# Minibinder design against a FAS1-like dehydratase domain

The target was a FAS1-like dehydratase domain-containing protein from Actinomycetes, possibly represented here by just one of its domains.

Target sequence: MDQDFSRRLAFGTYEDALRMVGAKGEPRTAGTAVSAARIQLFAAMVRDGNRSYWDSAFAQHHWGGLLAPPALLMGWLIAPPWQPDGRPSASLIALRVPLPGTTFINAANEVEFPHPIVEGDVLTVVDELVSVSPEKRTRLGVGHFVETLETYRRQDGTVVATSRNTLFRFTPGPSS

The starting design was a 64-residue minibinder: YNVKVTYDSNLIVNEFGEQTQPATAHVRVVYDDDDDDPIIKEYDLDAVAAPDGGFEFTGRIRDS

Folding the sequences together gives this model.
Amino acid sequence: MDQDFSRRLAFGTYEDALRMVGAKGEPRTAGTAVSAARIQLFAAMVRDGNRSYWDSAFAQHHWGGLLAPPALLMGWLIAPPWQPDGRPSASLIALRVPLPGTTFINAANEVEFPHPIVEGDVLTVVDELVSVSPEKRTRLGVGHFVETLETYRRQDGTVVATSRNTLFRFTPGPSS
Amino acid sequence: YNVKVTYDSNLIVNEFGEQTQPATAHVRVVYDDDDDDPIIKEYDLDAVAAPDGGFEFTGRIRDS
Repeated sequence: MDQDFSRRLAFGTYEDALRMVGAKGEPRTAGTAVSAARIQLFAAMVRDGNRSYWDSAFAQHHWGGLLAPPALLMGWLIAPPWQPDGRPSASLIALRVPLPGTTFINAANEVEFPHPIVEGDVLTVVDELVSVSPEKRTRLGVGHFVETLETYRRQDGTVVATSRNTLFRFTPGPSS
Repeated sequence: YNVKVTYDSNLIVNEFGEQTQPATAHVRVVYDDDDDDPIIKEYDLDAVAAPDGGFEFTGRIRDS
């Protein structure tokens, strides 16, 4: 019940979706601060030896703490699979756009970082529905592209990253 | 600090929140600071569906 993903998809018409353009989701705050353990495990996974991820003295001098790898941005906002109070995570606003498609793909995402994110930062993100395309026919099926803008802020309110996400919400075609 | 990241993925999720096939994401990081030549890092990472409707990479780390 609490993790019922299908209840997070909104269904409706393209005209319903257009009326939602400009809507913002609720702020989502990371459950944990940016941590050295997650920084270094990601850096190890991608075999990145940058001193900013590995050398605490160097990173403290240059950034004020170990640097969060930019590619890990979305990972900081993923809720734990379980927490004592059982509070459910909010879904992306793109999933709440009323459309007929039952399937989606996270097609593309473009992120800019005006400020570094460092060990100890606590991130909050707000997403906003920017646009919904007219119906498009693709090899995956027939559907609509949904563009959102995600604004990430650290604990003092400074915008540290902005992300433009493109999701394709569609009805699958035959497997050919 | 002037860093840009792009992600392109083939991660498909059904109405039940289920990933229907293995997926990857191509990640491109551009470090373009001052007048220096940009540094570009690229990764191909296994991707899995996240509970919020986004995605995360193989080897996902959770501190809690």

The site ran along the target's strand from Thr102 to Phe113 and took in neighboring helices around Phe42 to Val46 and Pro70 to Met74, along with several loops. The binder's first strand paired with that target strand through backbone hydrogen bonds.

All structures and binding effects here were model predictions, and experiments might show something different. Each variant was made from the current lead, initially the starting design, and compared with it.

## The paired strand and the neighboring helices

The first variant was Val3Trp + Tyr43Val. Binder Val3 had packed against target Pro70 and Phe113 and shared a backbone hydrogen bond with Phe113, while binder Tyr43 had rested on target Val46. The pair was predicted to impair binding. Trp3 lay against target Leu67 and Pro70 but lost both kinds of contact with Phe113, and Val43 hardly reached Val46. The bulky indole may have disturbed the strand pairing, though the reduced packing at position 43 could also have mattered.

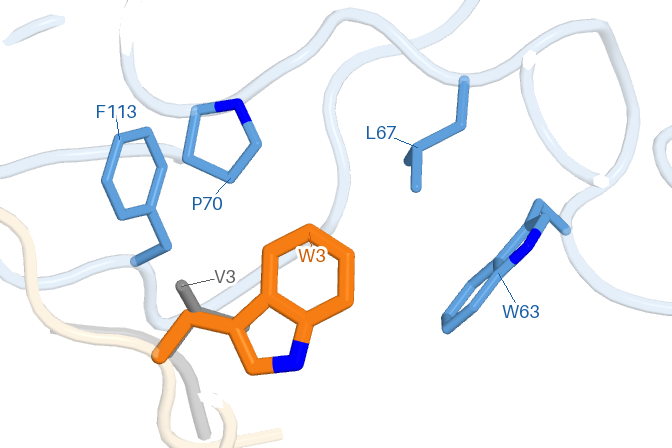
Val3Trp beside target Trp63, Leu67, Pro70 and Phe113, with the old side chain in gray, the new one in orange and target residues in blue. Dashes in these pictures mark polar contacts in a single prediction; only those that persist from model to model count as bonds in the text.

In Leu45Phe + Ile61Thr, the leucine had covered target Phe42, Met45 and Val46, and the isoleucine had touched target Arg38 and Leu41. The modelled interaction stayed about the same, and the lead was retained. Phe45 kept the leucine's partners, while Thr61 shifted to target Val46. This helical surface seemed to accept either large hydrophobic side chain at binder position 45.

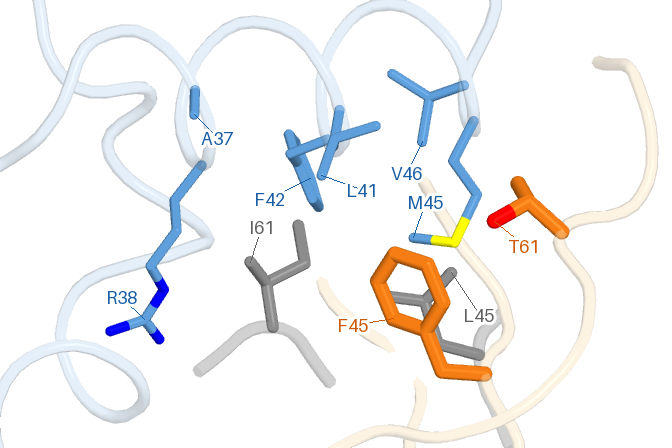
Leu45Phe + Ile61Thr near target Arg38, Leu41, Phe42, Met45 and Val46.

Ser9Tyr replaced a small residue that had hydrogen-bonded to the backbone of target Asn106 and paired, backbone to backbone, with Ala107. This variant was expected to be a weaker binder. Tyr9 packed against target Asn106 and hydrogen-bonded to Asn165, but the original bonds were gone. A short side chain probably let the hydroxyl reach the target backbone while the strands stayed close, which a long aromatic one could not do.

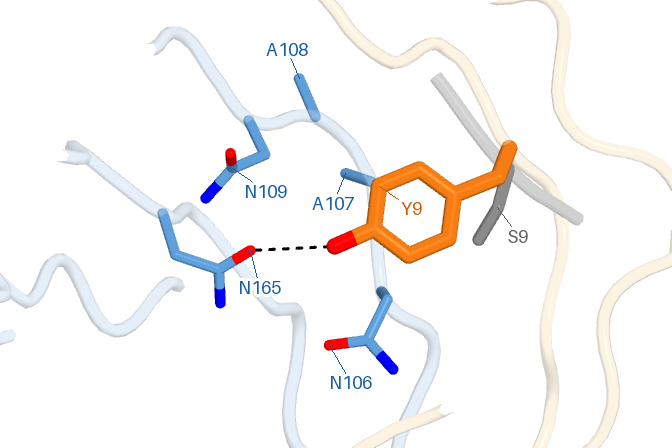
Ser9Tyr with target Asn106, Ala107, Ala108, Asn109 and Asn165.

Val3Ile + Glu56Gln altered the valine facing target Pro70 and Phe113 and a glutamate lying against target Ile78. Together they were predicted to destabilize the complex. Both new residues kept the old contacts, although binder Leu45 lost touch with target Phe42. The contacts offered no clear explanation, and neither replacement could be singled out.

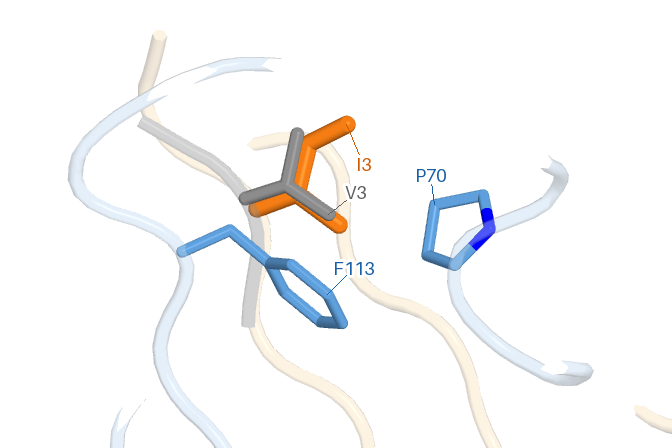
Val3Ile next to target Pro70 and Phe113.

Next came Tyr7Phe + Arg62Met. Binder Tyr7 had packed against target Ala71, Met74, Asn109 and Val111, with hydrogen bonds to the backbones of Ala71 and Asn109. Binder Arg62 had no consistent partner. Predicted binding was essentially unchanged, so the lead stood. Phe7 gave up Ala71 and Val111 but kept the rest, and Met62 also stayed clear of the target. Binder Phe57 gained contact with target Met74, while binder Leu45 left its helical patch. The tyrosine hydroxyl appeared dispensable in this combination.

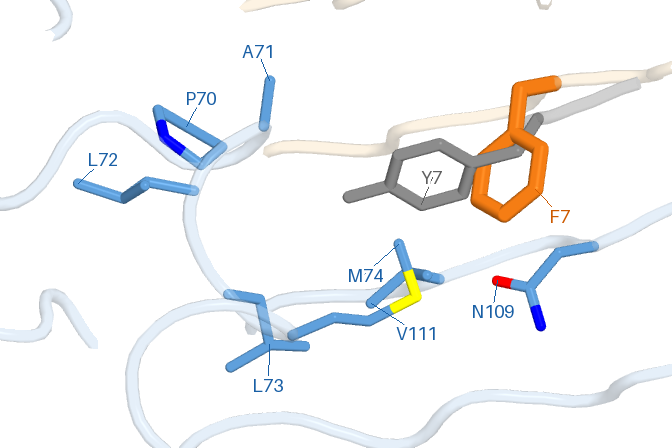
Tyr7Phe among target Pro70, Ala71, Met74, Asn109 and Val111.

Asn2Glu + Asp8Glu involved two first-strand residues that had only grazed the target, Asn2 at Phe113 and Asp8 at Ala107 and Ala108. The variant was expected to bind about as well as the lead and was not adopted. Glu2 had no lasting contact and Glu8 still only brushed the alanines, consistent with both side chains lying at the margin of the interface.

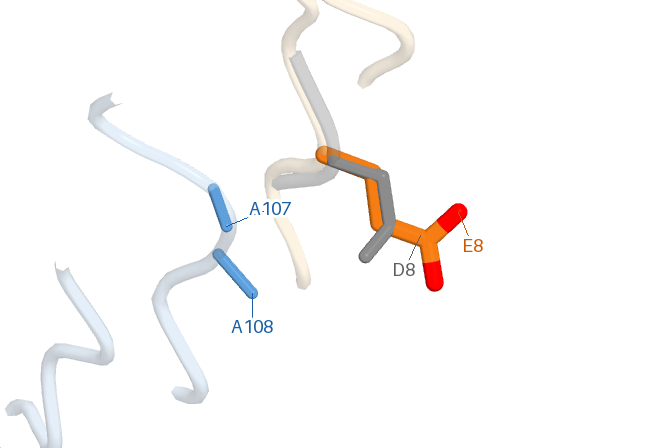
Asp8Glu, from the Asn2Glu + Asp8Glu variant, beside target Ala107 and Ala108.

Asp8Glu was then tried alone, at the same light contact with target Ala107 and Ala108. It was predicted to improve binding and became the current lead. Glu8 itself made no new contact. Elsewhere, binder Arg60 settled against target Met45, close to the similarly charged Arg47, while binder Leu45 lost target Val46 and binder Pro51 lost a backbone hydrogen bond to target Arg8. These shifts did not readily explain the gain. Glutamate generally suits a strand better than aspartate, so the effect may have been indirect, and Asn2Glu may have offset it in the previous variant.

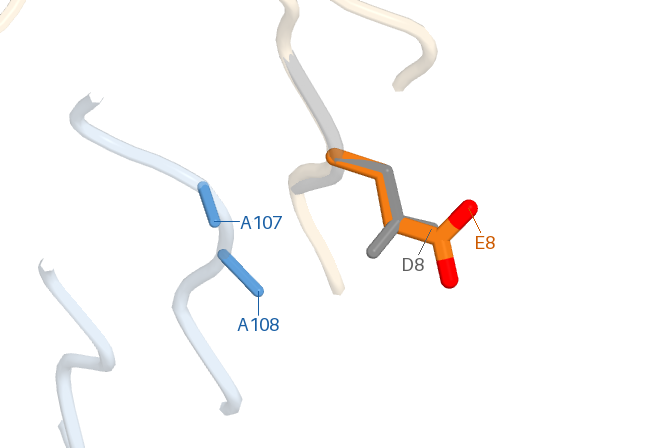
Asp8Glu alone, with target Ala107 and Ala108.

## The strand ends and the binder's loops

Tyr1Phe + Ile12Asn changed residues at either end of the binder's first strand. Tyr1 had lain against target Trp63, Leu67, Phe113, His115 and Pro116, and Ile12 against target Ile105. The modelled interaction got much weaker. Phe1 kept all of the tyrosine's partners, but Asn12 left Ile105 and only skimmed target Thr103, Phe104 and Phe170. Binder Ser9 also lost its backbone bond to target Ala107. Putting a polar amide against a hydrophobic surface was the likelier cause, although it was not tested alone.

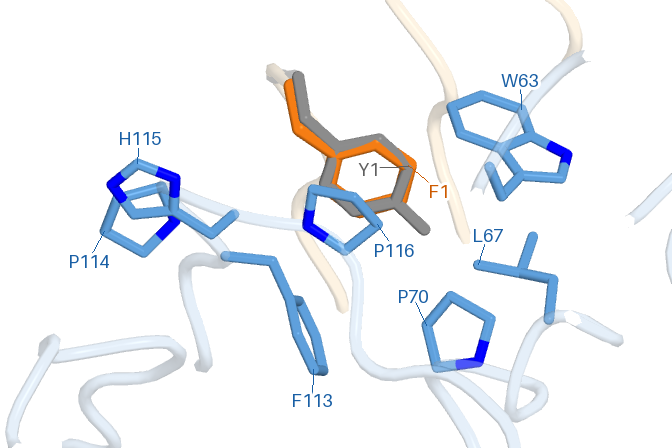
Tyr1Phe with target Trp63, Leu67, Phe113, His115 and Pro116.

In Asp52Val + Gly59Ser, the aspartate had formed a salt bridge with target Arg28 and held target Leu92 through packing and a backbone hydrogen bond. The glycine had lightly touched target Met45. This combination was predicted to impair binding. Val52 made only glancing contacts, and Ser59 made none that persisted. A branched, nonpolar residue may have fitted this loop poorly, though losing the glycine's backbone freedom could have contributed.

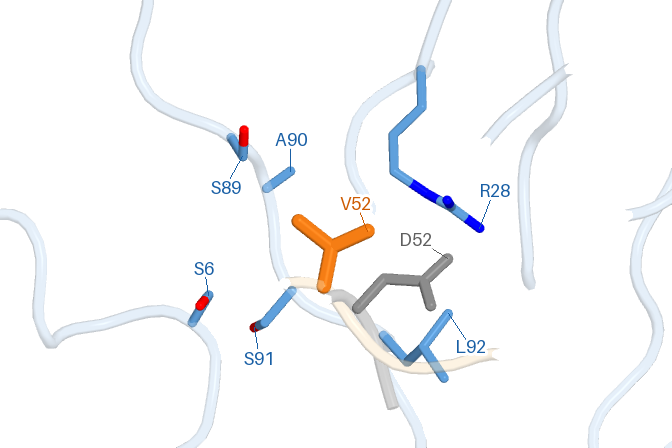
Asp52Val near target Arg28, Ala90, Ser91 and Leu92.

Val3Glu put a charge where the valine had packed against target Pro70 and Phe113. It was predicted to destabilize the complex. Glu3 kept the Pro70 contact and the backbone bond to Phe113, but no longer packed against that phenylalanine. Since this was the only replacement, it suggested that the patch favored a nonpolar side chain.

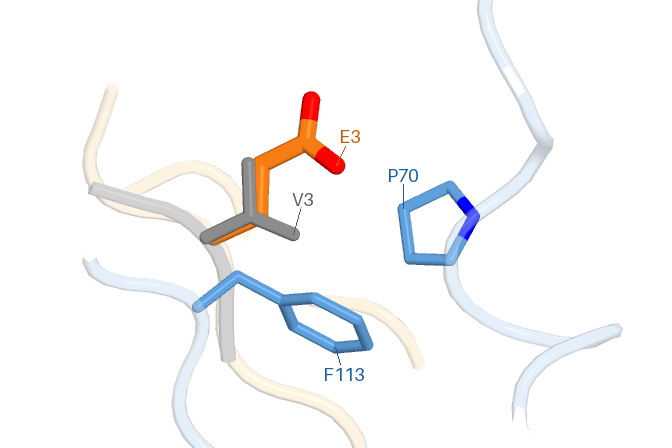
Val3Glu facing target Pro70 and Phe113.

Glu15Val + Ala49Glu followed. Binder Glu15 had packed against target Thr102 and shared a backbone bond with it, while binder Ala49 had just brushed target Arg7. The result was expected to be a much weaker binder. Val15 kept the Thr102 contacts and added target Phe11, and Glu49 only grazed target Arg8. Other contacts rearranged, with binder Asp52 losing its packing on target Leu92 and binder Arg60 leaving target Met45. The local contacts did not account for so large a drop.

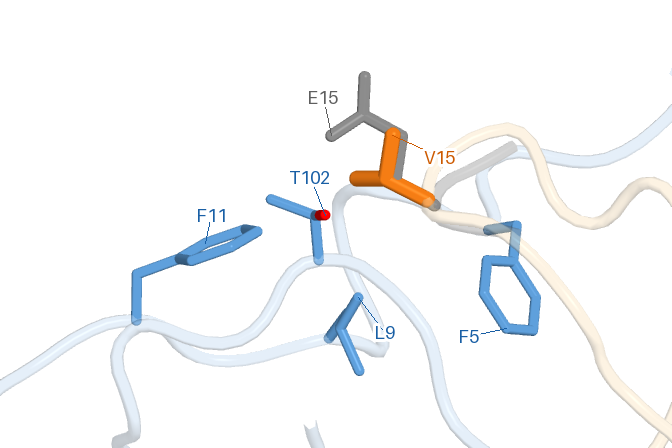
Glu15Val with target Phe5, Leu9, Phe11 and Thr102.

Asp52Asn removed the charge from the residue that had bridged to target Arg28 and held Leu92. The modelled interaction was about as strong as before, and the lead did not change. Asn52 lost the salt bridge, kept both kinds of Leu92 contact and added packing against target Ser91. Taken with the valine variant, this suggested that a compact polar residue that preserved the Leu92 backbone bond mattered more than the charge.

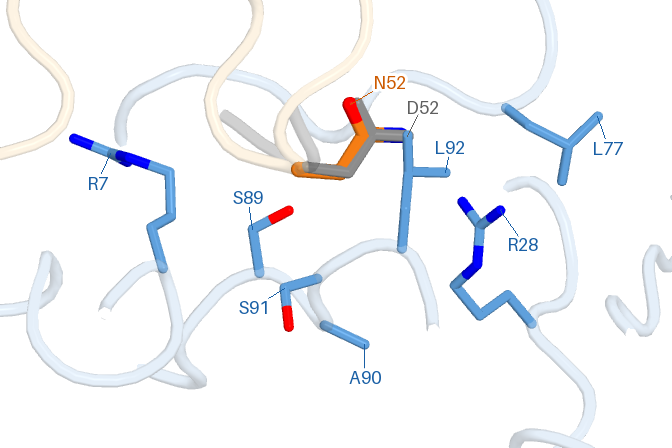
Asp52Asn among target Arg28, Ala90, Ser91 and Leu92.

## Side chains along the strand pairing

Val3Phe placed an aromatic ring at the valine's contact with target Pro70 and Phe113. It was predicted to leave binding about the same and was not carried forward. Phe3 kept the packing and the backbone bond, and binder Val5 gained contact with target Ala71. The position evidently had room for a larger nonpolar group, though filling it brought no predicted benefit.

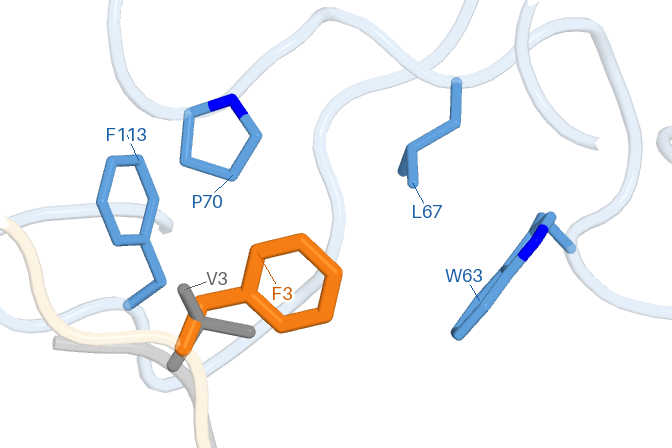
Val3Phe beside target Trp63, Leu67, Pro70 and Phe113.

Leu11Gly + Ile12Phe changed adjacent binder residues. Leu11 had shared a backbone bond with target Asn106, and Ile12 had packed against target Ile105. The pair was predicted to destabilize the complex greatly. Phe12 reached target Leu140 and Phe170 as well as Ile105, but Gly11 lost the Asn106 bond and binder Ser9 lost its bonds to target Asn106 and Ala107. Glycine's flexibility, the ring's bulk or both may have loosened the pairing, and the extra packing did not compensate.

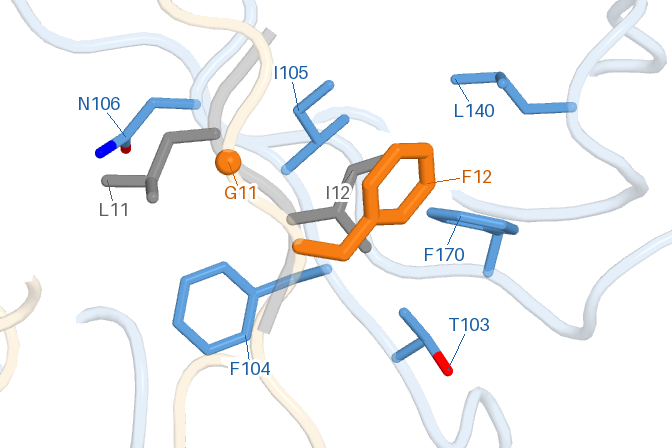
Leu11Gly + Ile12Phe with target Phe104, Ile105, Asn106, Leu140 and Phe170.

Val13Ala + Phe16Ala shortened two binder side chains. The valine had packed against target Phe104 and paired with its backbone, whereas the phenylalanine had only grazed target Asp2. No real change in binding was predicted, and the lead stayed. Ala13 kept both interactions with Phe104, and Ala16 lightly touched target Arg7 and Arg8. Position 13 probably contributed mainly through its backbone.

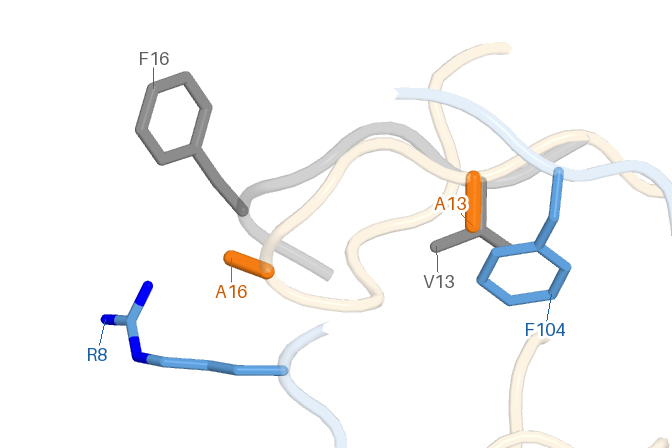
Val13Ala + Phe16Ala near target Arg8 and Phe104.

## The binder's N-terminus, the Arg47 surface and the strand center

In Tyr1Gln + Arg60Leu, the tyrosine had covered target Trp63, Leu67, Phe113, His115 and Pro116. The arginine had rested on target Met45 with its positive charge near target Arg47. The modelled interaction got stronger, and this variant became the current lead, still carrying Asp8Glu. Gln1 had no persistent contact, while Leu60 packed against target Val46 and Arg47, and binder Ala49 gained packing on target Arg7. Exchanging a potentially repulsive charge for nonpolar contact was a plausible reason, but neither replacement was isolated.

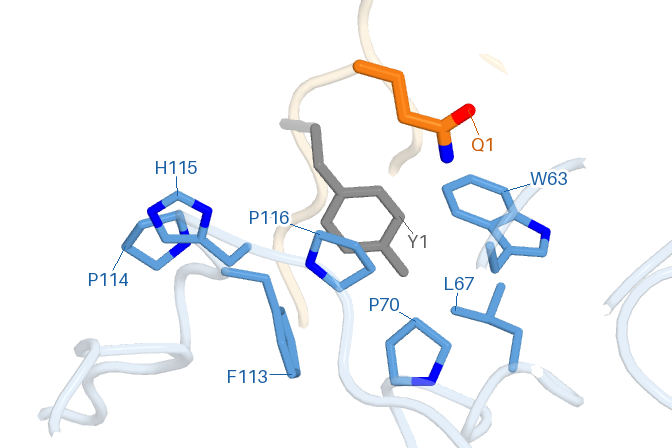
Tyr1Gln with target Trp63, Leu67, Phe113, His115 and Pro116.

Ser9Thr added a methyl group to the residue bonded to the backbones of target Asn106 and Ala107. It was expected to be neither a stronger nor a weaker binder, so the lead was kept. Thr9 preserved both bonds, although binder Ala49 and Ala50 lost their contacts with target Arg7. Unlike tyrosine, threonine kept its hydroxyl close to the backbone, which probably explained why it was tolerated.

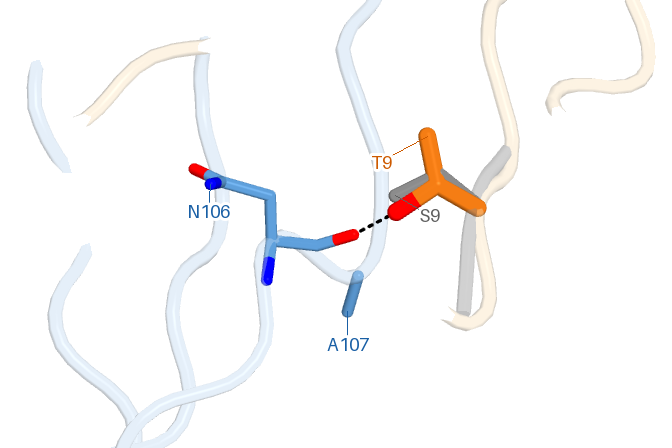
Ser9Thr beside target Asn106 and Ala107.

## The complex as a whole

The best design carried Tyr1Gln + Asp8Glu + Arg60Leu. It was expected to be a much stronger binder than the starting design, and its interface was predicted with confidence.

Its sequence was: QNVKVTYESNLIVNEFGEQTQPATAHVRVVYDDDDDDPIIKEYDLDAVAAPDGGFEFTGLIRDS

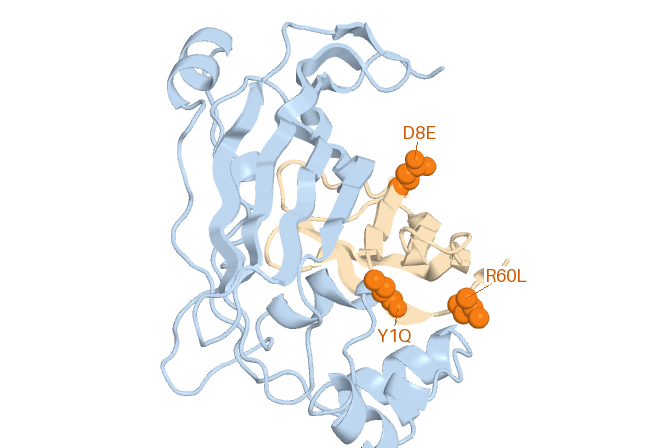
The whole final complex, with the target in pale blue, the binder in pale orange and the side chains that differ from the start as orange spheres.

## What the target wants from a binder

The predictions favored an unbroken backbone pairing with target Thr102 to Phe113, carried by binder positions 3, 5, 7, 9, 11, 13 and 15. Along it, they favored valine or phenylalanine at 3 against target Pro70 and Phe113, an aromatic ring at 7 near target Met74, and serine or threonine at 9. Leucine at 11 and isoleucine at 12 were best left in place. Glutamate was preferred to aspartate at 8, alanine sufficed at 13, and the aromatic contacts of position 1 were dispensable.

Away from the strand, the predictions favored aspartate or asparagine at binder position 52 to hold target Leu92 and, more tentatively, leucine at 60 against target Val46 and Arg47. Binder Tyr43 on target Val46 and binder Phe55 on target Met74 and Asn106 also remained part of the interface.

The clearest things to avoid were glutamate at binder position 3 and tyrosine at 9. Tryptophan or isoleucine at 3, glycine at 11, asparagine or phenylalanine at 12, valine at 52 and Glu15Val + Ala49Glu also appeared in variants predicted to bind more weakly, but only as parts of paired replacements. Overall, the predictions favored preserving the backbone hydrogen bonds over adding side-chain contacts at their expense.